# A nanobody against a FlgD Ig-like domain

The surface covered by the nanobody consisted of several β-strands and an adjoining loop, with aliphatic and aromatic side chains lying among polar and positively charged ones. It belonged to a FlgD Ig-like domain-containing protein from the FCB group of bacteria.

Target sequence: MQLKQNYPNPFNPATTIPFALSADLFANGHRPVVSLKIYNVLAQLVATPILQGSGEQVDNLQLSCSSATECSFSAYWDGNVRSTGQQAASGVYIYQLVVDGRRFTKKMIIMK

Starting nanobody: EVQLVESGGGLVQAGGSLRLSCVASGINTDLDFAAWYRQPPGNERDWVATIFEDDAYYADSVKGRFTVSRDNAKNTLYLQMNSLEPEDTATYYCWDLAEEIWGQGTLVTVSS

Residues are numbered sequentially along each chain, not by an antibody scheme. The nanobody's framework met the target loop around Leu42, its CDR2 reached from target Val41 to Lys107, and its CDR1 and CDR3 converged on target Tyr39.

All structures and outcomes here were predicted rather than measured, and real binding may differ. Each candidate carried mutations in the nanobody and was compared with the baseline, the best design up to that point.

## Asp55→Gln

Asp55 in CDR2 formed a salt bridge with target Lys107. With glutamine in its place, the candidate came out behind in the prediction and had no reliable binding pose. Losing the negative charge opposite the lysine was a plausible cause.

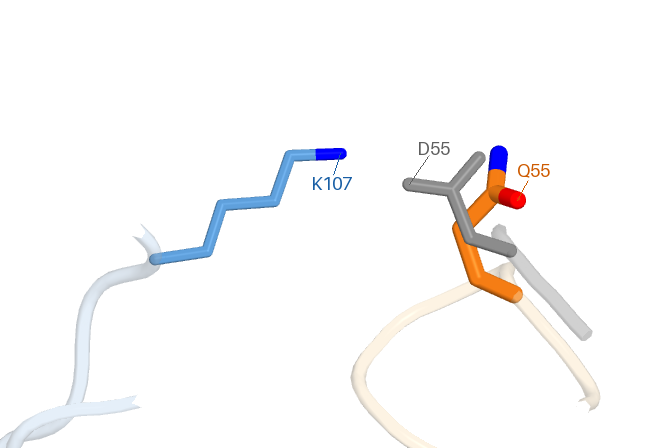
Asp55→Gln beside target Lys107, with the old side chain in gray, the new one in orange and the target in blue. Throughout, dashed lines are the polar contacts of just the one model drawn; the text follows the consensus of the predictions, so the two can differ.

## Leu97→Phe

Leu97 in CDR3 rested against target Tyr39. Changing it to phenylalanine was expected to reduce affinity. The model could not place this nanobody with confidence, perhaps because a rigid ring needed more room than the site offered.

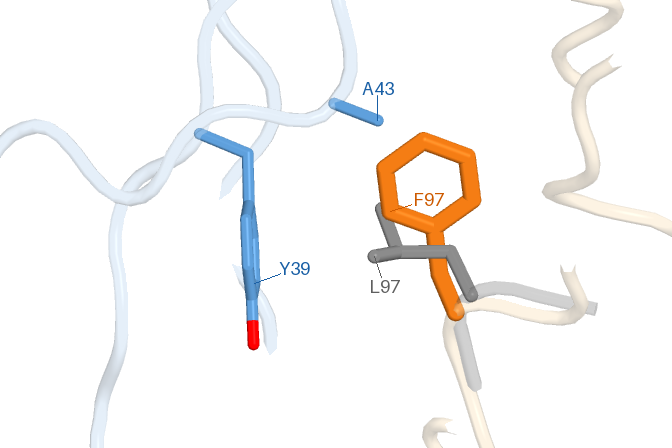
Leu97→Phe with target Tyr39 and Ala43.

## Phe33→Leu

Phe33 in CDR1 lay against target Tyr39 and Ile94. Leucine there made binding less likely, by the model, and left the pose uncertain. Although still hydrophobic, the smaller side chain may have been unable to span both target residues.

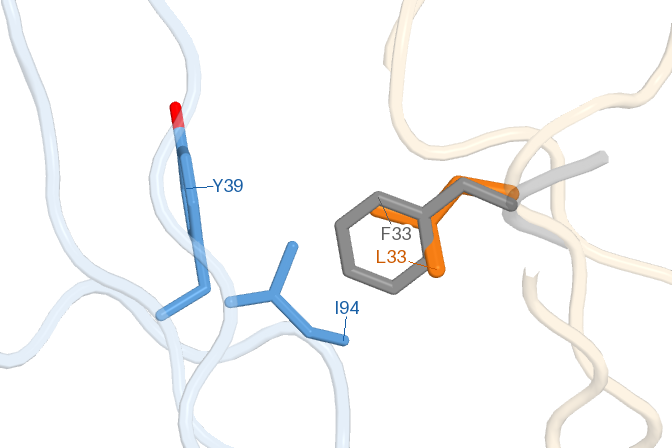
Phe33→Leu with target Tyr39 and Ile94.

## Phe33→Tyr

Tyrosine added a hydroxyl to the same ring that touched target Tyr39 and Ile94. The modelled interface deteriorated, and no dependable arrangement emerged. Burying a hydroxyl without a good partner is costly, which could explain a preference for plain phenylalanine.

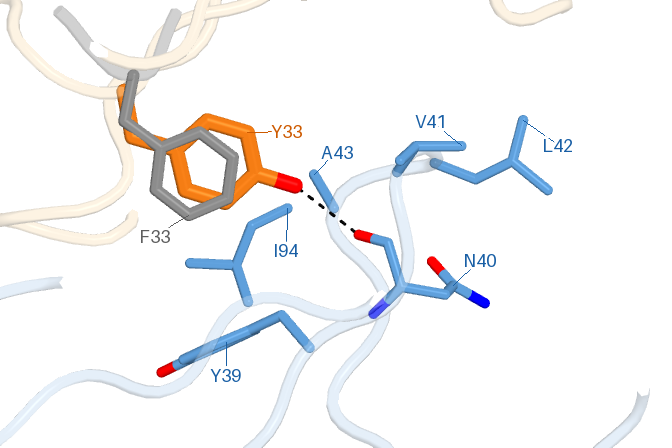
Phe33→Tyr with target Tyr39 through Ala43 and Ile94.

## Phe52→Leu, Asp55→Trp and Glu99→Ser

Phe52 in CDR2 covered target Ile94, Thr105, Lys106 and Lys107, while the nanobody's Asp55 and Glu99 paired with target Lys107 and Arg103, respectively. The candidate carrying leucine, tryptophan and serine at these positions fell behind in the prediction. Its pose was unresolved, and the loss of the ring could not be separated from the loss of the charges.

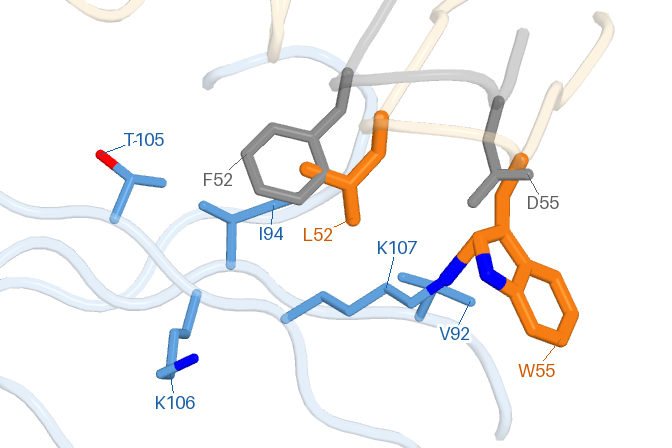
Phe52→Leu and Asp55→Trp with target Val92, Ile94 and Thr105 through Lys107.

## Thr50→Phe

Thr50 in CDR2 touched target Val41 and hydrogen-bonded to its backbone. Phenylalanine at this position was expected to weaken binding. No trustworthy pose was found, but the ring could not have supplied the hydroxyl's bond and may have crowded the target loop.

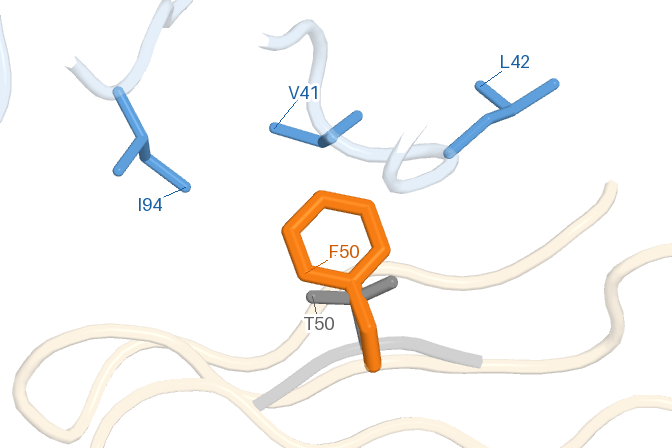
Thr50→Phe overlaid on the baseline pose, with target Val41, Leu42 and Ile94.

## Thr50→Trp

Tryptophan next replaced the same threonine against target Val41. This candidate also came out behind in the prediction, with its placement in doubt. Tryptophan can donate a hydrogen bond, but from a very different geometry, so both aromatic variants pointed to a site suited to a small polar residue.

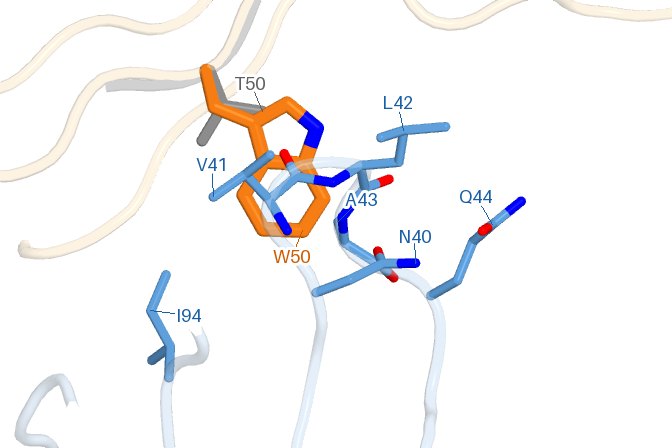
Thr50→Trp overlaid on the baseline pose, with target Asn40 through Gln44 and Ile94.

## Leu97→Ser

With the starting design still the baseline, serine replaced the CDR3 leucine that leaned on target Tyr39. The modelled interface improved greatly, and this candidate became the baseline.

Ser97 hydrogen-bonded to target Gln96 and Arg103. Its neighbours adjusted too: Trp95 gained contact with target Tyr39 and Ala98 settled against target Arg103, while Glu99 lost its salt bridge to that arginine. Taken with the phenylalanine result, this suggested that a smaller residue let CDR3 fit the surface better.

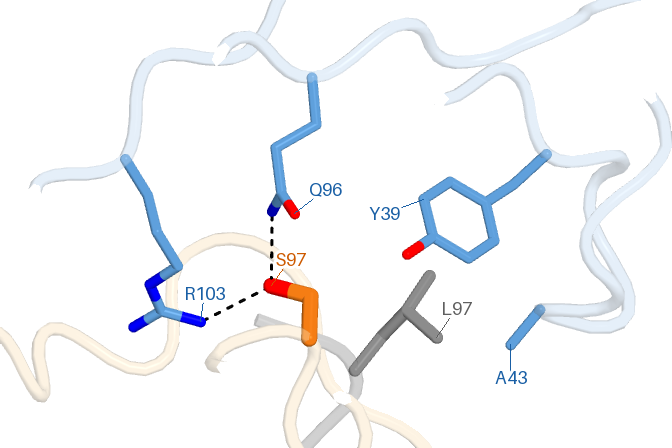
Leu97→Ser with target Tyr39, Ala43, Gln96 and Arg103.

## Ala98→Asn

Ala98 in CDR3, now against target Arg103, was changed to asparagine. Predicted binding stayed about level, and the mutation was not adopted. Asn98 kept the contact and added a hydrogen bond to the arginine, which may only have repaid the cost of taking both groups away from water.

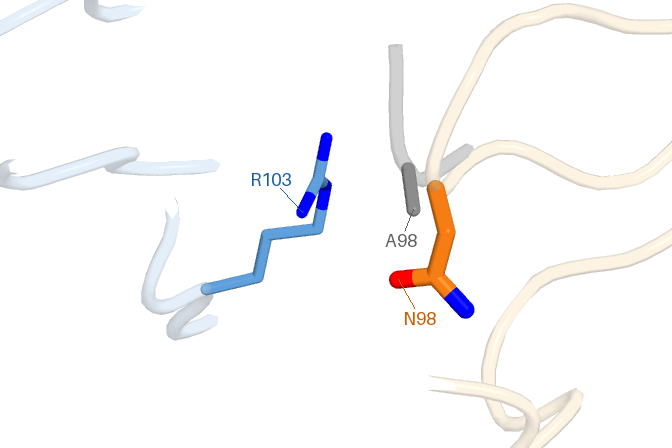
Ala98→Asn with target Arg103.

## Glu100→Trp

Glu100 in CDR3 made a salt bridge with target Lys37 and a hydrogen bond with target Tyr39. Substituting tryptophan was expected to reduce affinity. The indole found no lasting contact with the target, so polar interactions had apparently been given up for nothing in return.

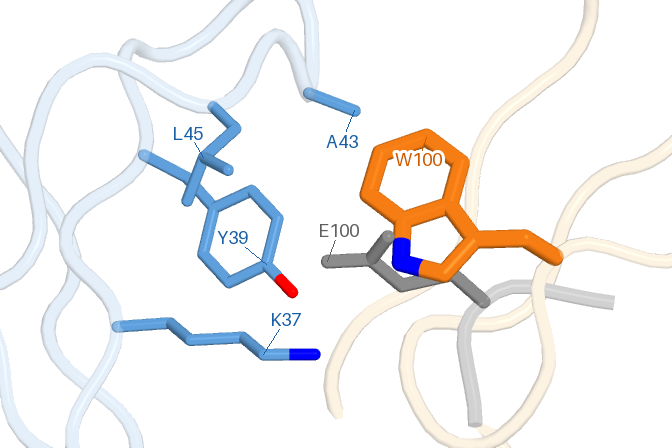
Glu100→Trp with target Lys37, Tyr39, Ala43 and Leu45.

## Asp30→Gln

Asp30 in CDR1 had no consistent contact with the target. Glutamine left the prediction essentially unchanged, and the baseline stood. The new side chain was equally unengaged, as suited a position at the margin of the interface.

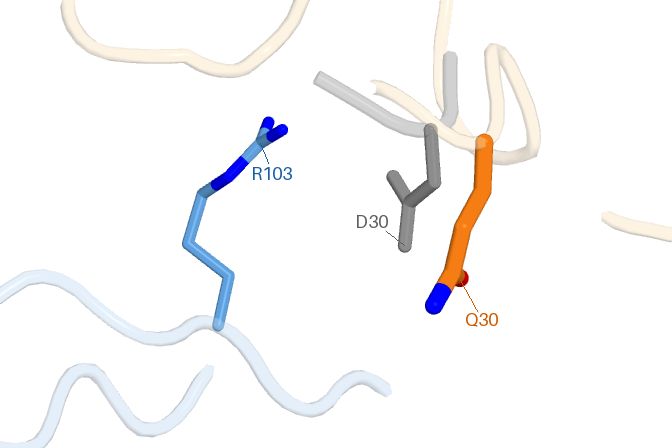
Asp30→Gln with target Arg103.

## Phe52→Trp

Tryptophan enlarged the CDR2 ring lying across target Ile94, Thr105, Lys106 and Lys107. The mutation was expected to enhance affinity and was carried forward. Trp52 preserved those contacts and added a hydrogen bond to target Thr105. An indole probably suited this patch because it offers a broad face for the aliphatic parts of the side chains together with a hydrogen-bond donor.

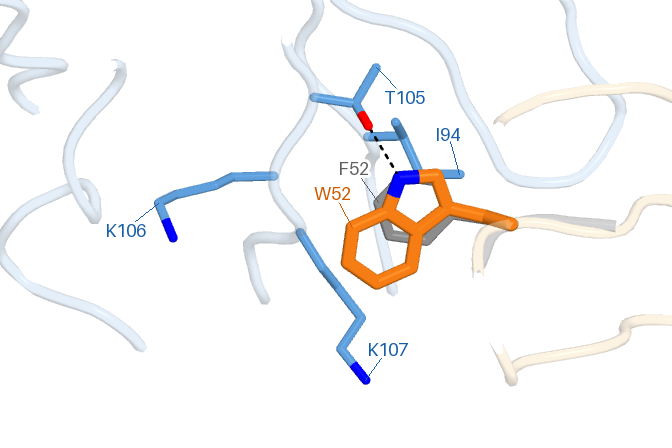
Phe52→Trp with target Ile94, Thr105, Lys106 and Lys107.

## Thr50→Ile, Asp55→Gln and Tyr57→Trp

In CDR2, Thr50 bonded to the backbone of target Val41, Asp55 paired with target Lys107, and Tyr57 touched target Val41. With isoleucine, glutamine and tryptophan in their places, the candidate was far less likely to bind, by the model. It lacked a convincing pose. Asp55→Gln had been unfavorable alone, but the missing hydroxyl at 50 or the larger ring at 57 could also have contributed.

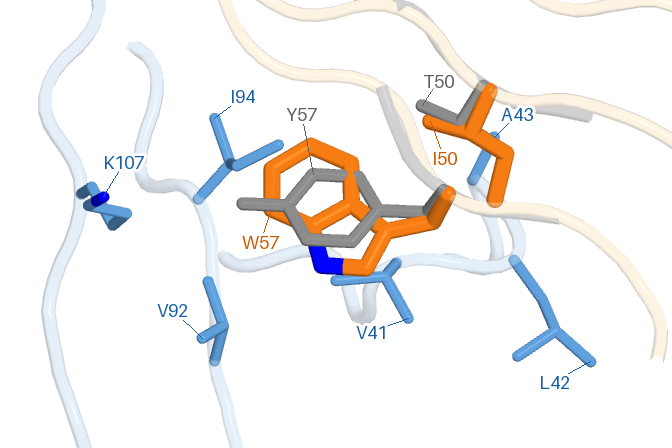
Tyr57→Trp and Thr50→Ile overlaid on the baseline pose, with target Val41 through Ala43, Val92, Ile94 and Lys107.

## Thr29→Ile, Tyr57→Ala and Ser97→Asn

These mutations spanned the CDRs, where Thr29 grazed target Arg103, Tyr57 lay on target Val41, and Ser97 bonded to target Gln96 and Arg103. The modelled interface deteriorated sharply.

Ile29 and Ala57 kept their predecessors' partners, but Asn97 rested on target Tyr39 without the serine's hydrogen bonds. The nanobody's Trp52 lost its hold on target Thr105 and Lys106 and met target Val41. The binder seemed to have shifted, although no single mutation could be blamed.

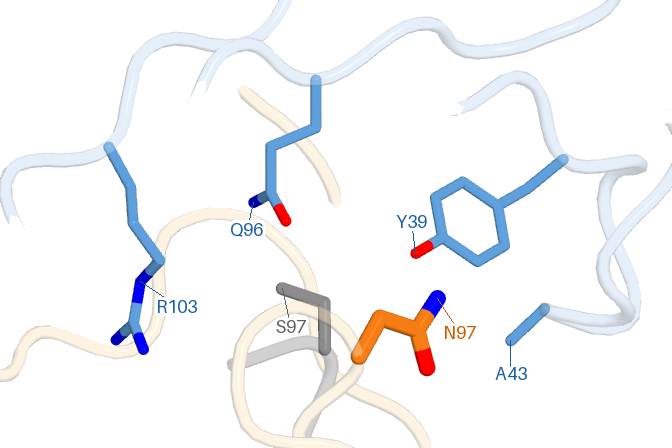
Ser97→Asn with target Tyr39, Ala43, Gln96 and Arg103.

## Asp96→Tyr

Asp96 in CDR3 formed a salt bridge with target Arg103. The tyrosine candidate came out far behind in the prediction. Tyr96 nevertheless lay against the arginine and hydrogen-bonded to it, and the nanobody's Glu100 gained a hydrogen bond to target Tyr39. Lost charge or added bulk may have mattered, but the contacts did not explain so large a decline.

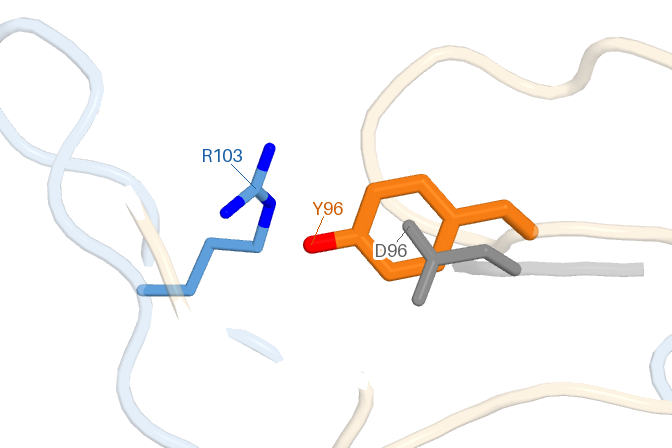
Asp96→Tyr with target Arg103.

## Thr29→Glu, Glu53→Tyr and Ala98→Asn

Before these mutations, Thr29 in CDR1 only brushed target Arg103, Glu53 in CDR2 scarcely reached target Thr105, and Ala98 in CDR3 sat against target Arg103. The combination came out ahead in the prediction and became the baseline.

Glu29 had no stable partner, Tyr53 lay on target Thr105, and Asn98 bonded to target Gln96 while still touching the arginine. Elsewhere in the nanobody, Thr50 regained packing against target Val41, Trp95 exchanged its packing on target Tyr39 and Ala43 for a bond to that alanine's backbone, and Asp96 lost its salt bridge. Ala98→Asn alone had been neutral in an earlier baseline, so the new tyrosine was a plausible contributor, but the gain could be assigned only to the set.

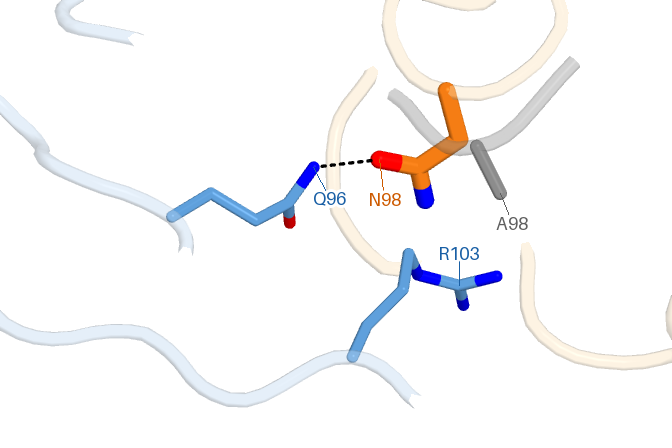
Ala98→Asn with target Gln96 and Arg103.

## Asp30→Pro, Tyr53→Gln and Tyr57→Leu

The nanobody's Asp30 now skimmed target Arg103, its Tyr53 covered target Thr105, and its Tyr57 contacted target Val41 and Val92. Replacing them with proline, glutamine and leucine was expected to reduce affinity greatly. The model settled on no clear complex. Removing aromatic surface from CDR2 or constraining CDR1 with proline might each have been responsible.

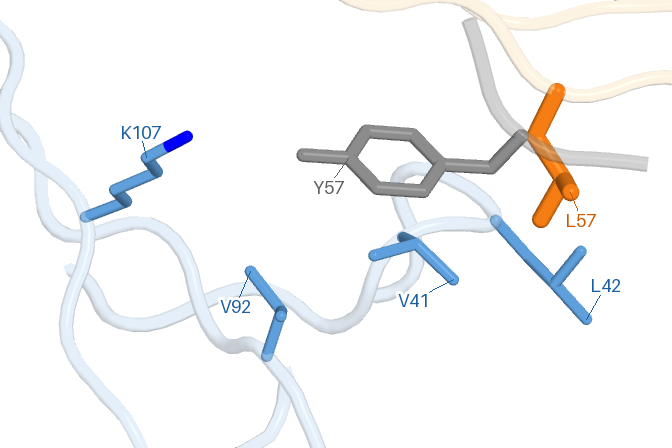
Tyr57→Leu with target Val41, Leu42, Val92 and Lys107.

## Ser97→Val

In this baseline, Ser97 of CDR3 hydrogen-bonded to the backbone of target Ala43, rather than to its earlier partners. With valine there, the modelled interface improved, and the mutation was kept. Val97 nestled against target Tyr39 and Ala43. Since serine had surpassed leucine and phenylalanine had not, compactness probably mattered more than polarity, with valine restoring hydrophobic contact on a shorter side chain.

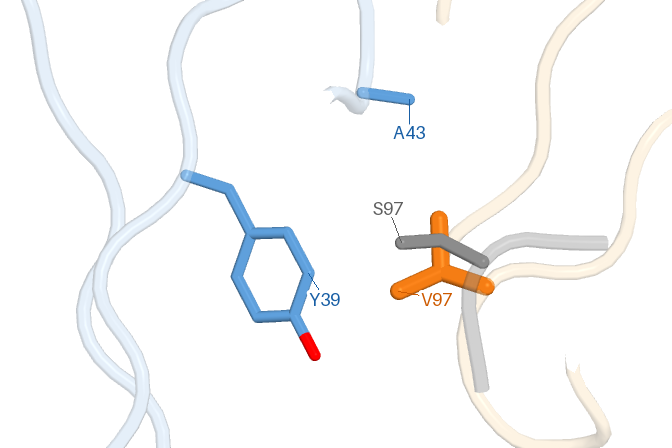
Ser97→Val with target Tyr39 and Ala43.

## The resulting design and the target's preferences

The Ser97→Val candidate was the best overall, far ahead of the start in the prediction and with a confidently modelled interface. It differed from the starting nanobody by Thr29→Glu, Phe52→Trp, Glu53→Tyr, Leu97→Val and Ala98→Asn.

Final nanobody: EVQLVESGGGLVQAGGSLRLSCVASGINEDLDFAAWYRQPPGNERDWVATIWYDDAYYADSVKGRFTVSRDNAKNTLYLQMNSLEPEDTATYYCWDVNEEIWGQGTLVTVSS

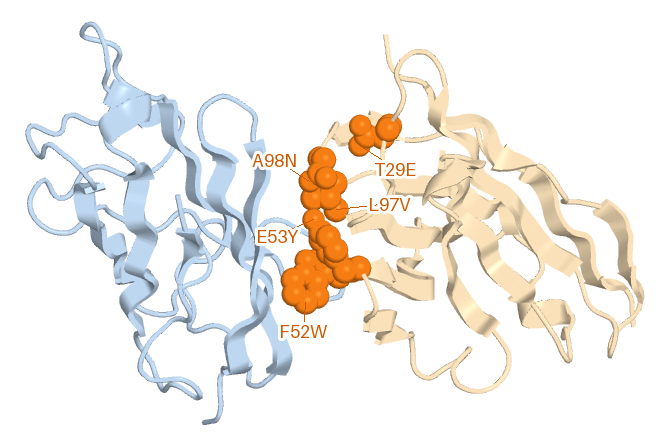
The final complex, with the target in pale blue, the nanobody in pale orange and the side chains that differ from the start as orange spheres.

Over the target's strands, the predictions favored aromatic binder residues: phenylalanine at 33 against target Tyr39 and Ile94, and tryptophan at 52 across target Ile94 and Thr105 through Lys107. The binder's Tyr53 and Tyr57 extended this cover, although neither was tested alone. Beside the target loop, compact side chains were preferred, with threonine at 50 and valine at 97. The binder's Tyr37, Thr50 and Trp95 hydrogen-bonded to the loop's backbone, while its Trp47 lay against target Val41 and Leu42.

Around this core, the predictions favored acidic residues at binder positions 55 and 100, facing target Lys107 and Lys37. Salt bridges to target Arg103 appeared more dispensable, since they disappeared in candidates that advanced, and an extra hydrogen bond to it brought no gain. The changes to avoid, by the model, were aromatic bulk at binder positions 50, 96, 97 and 100, leucine or tyrosine at 33, and loss of the charge at 55.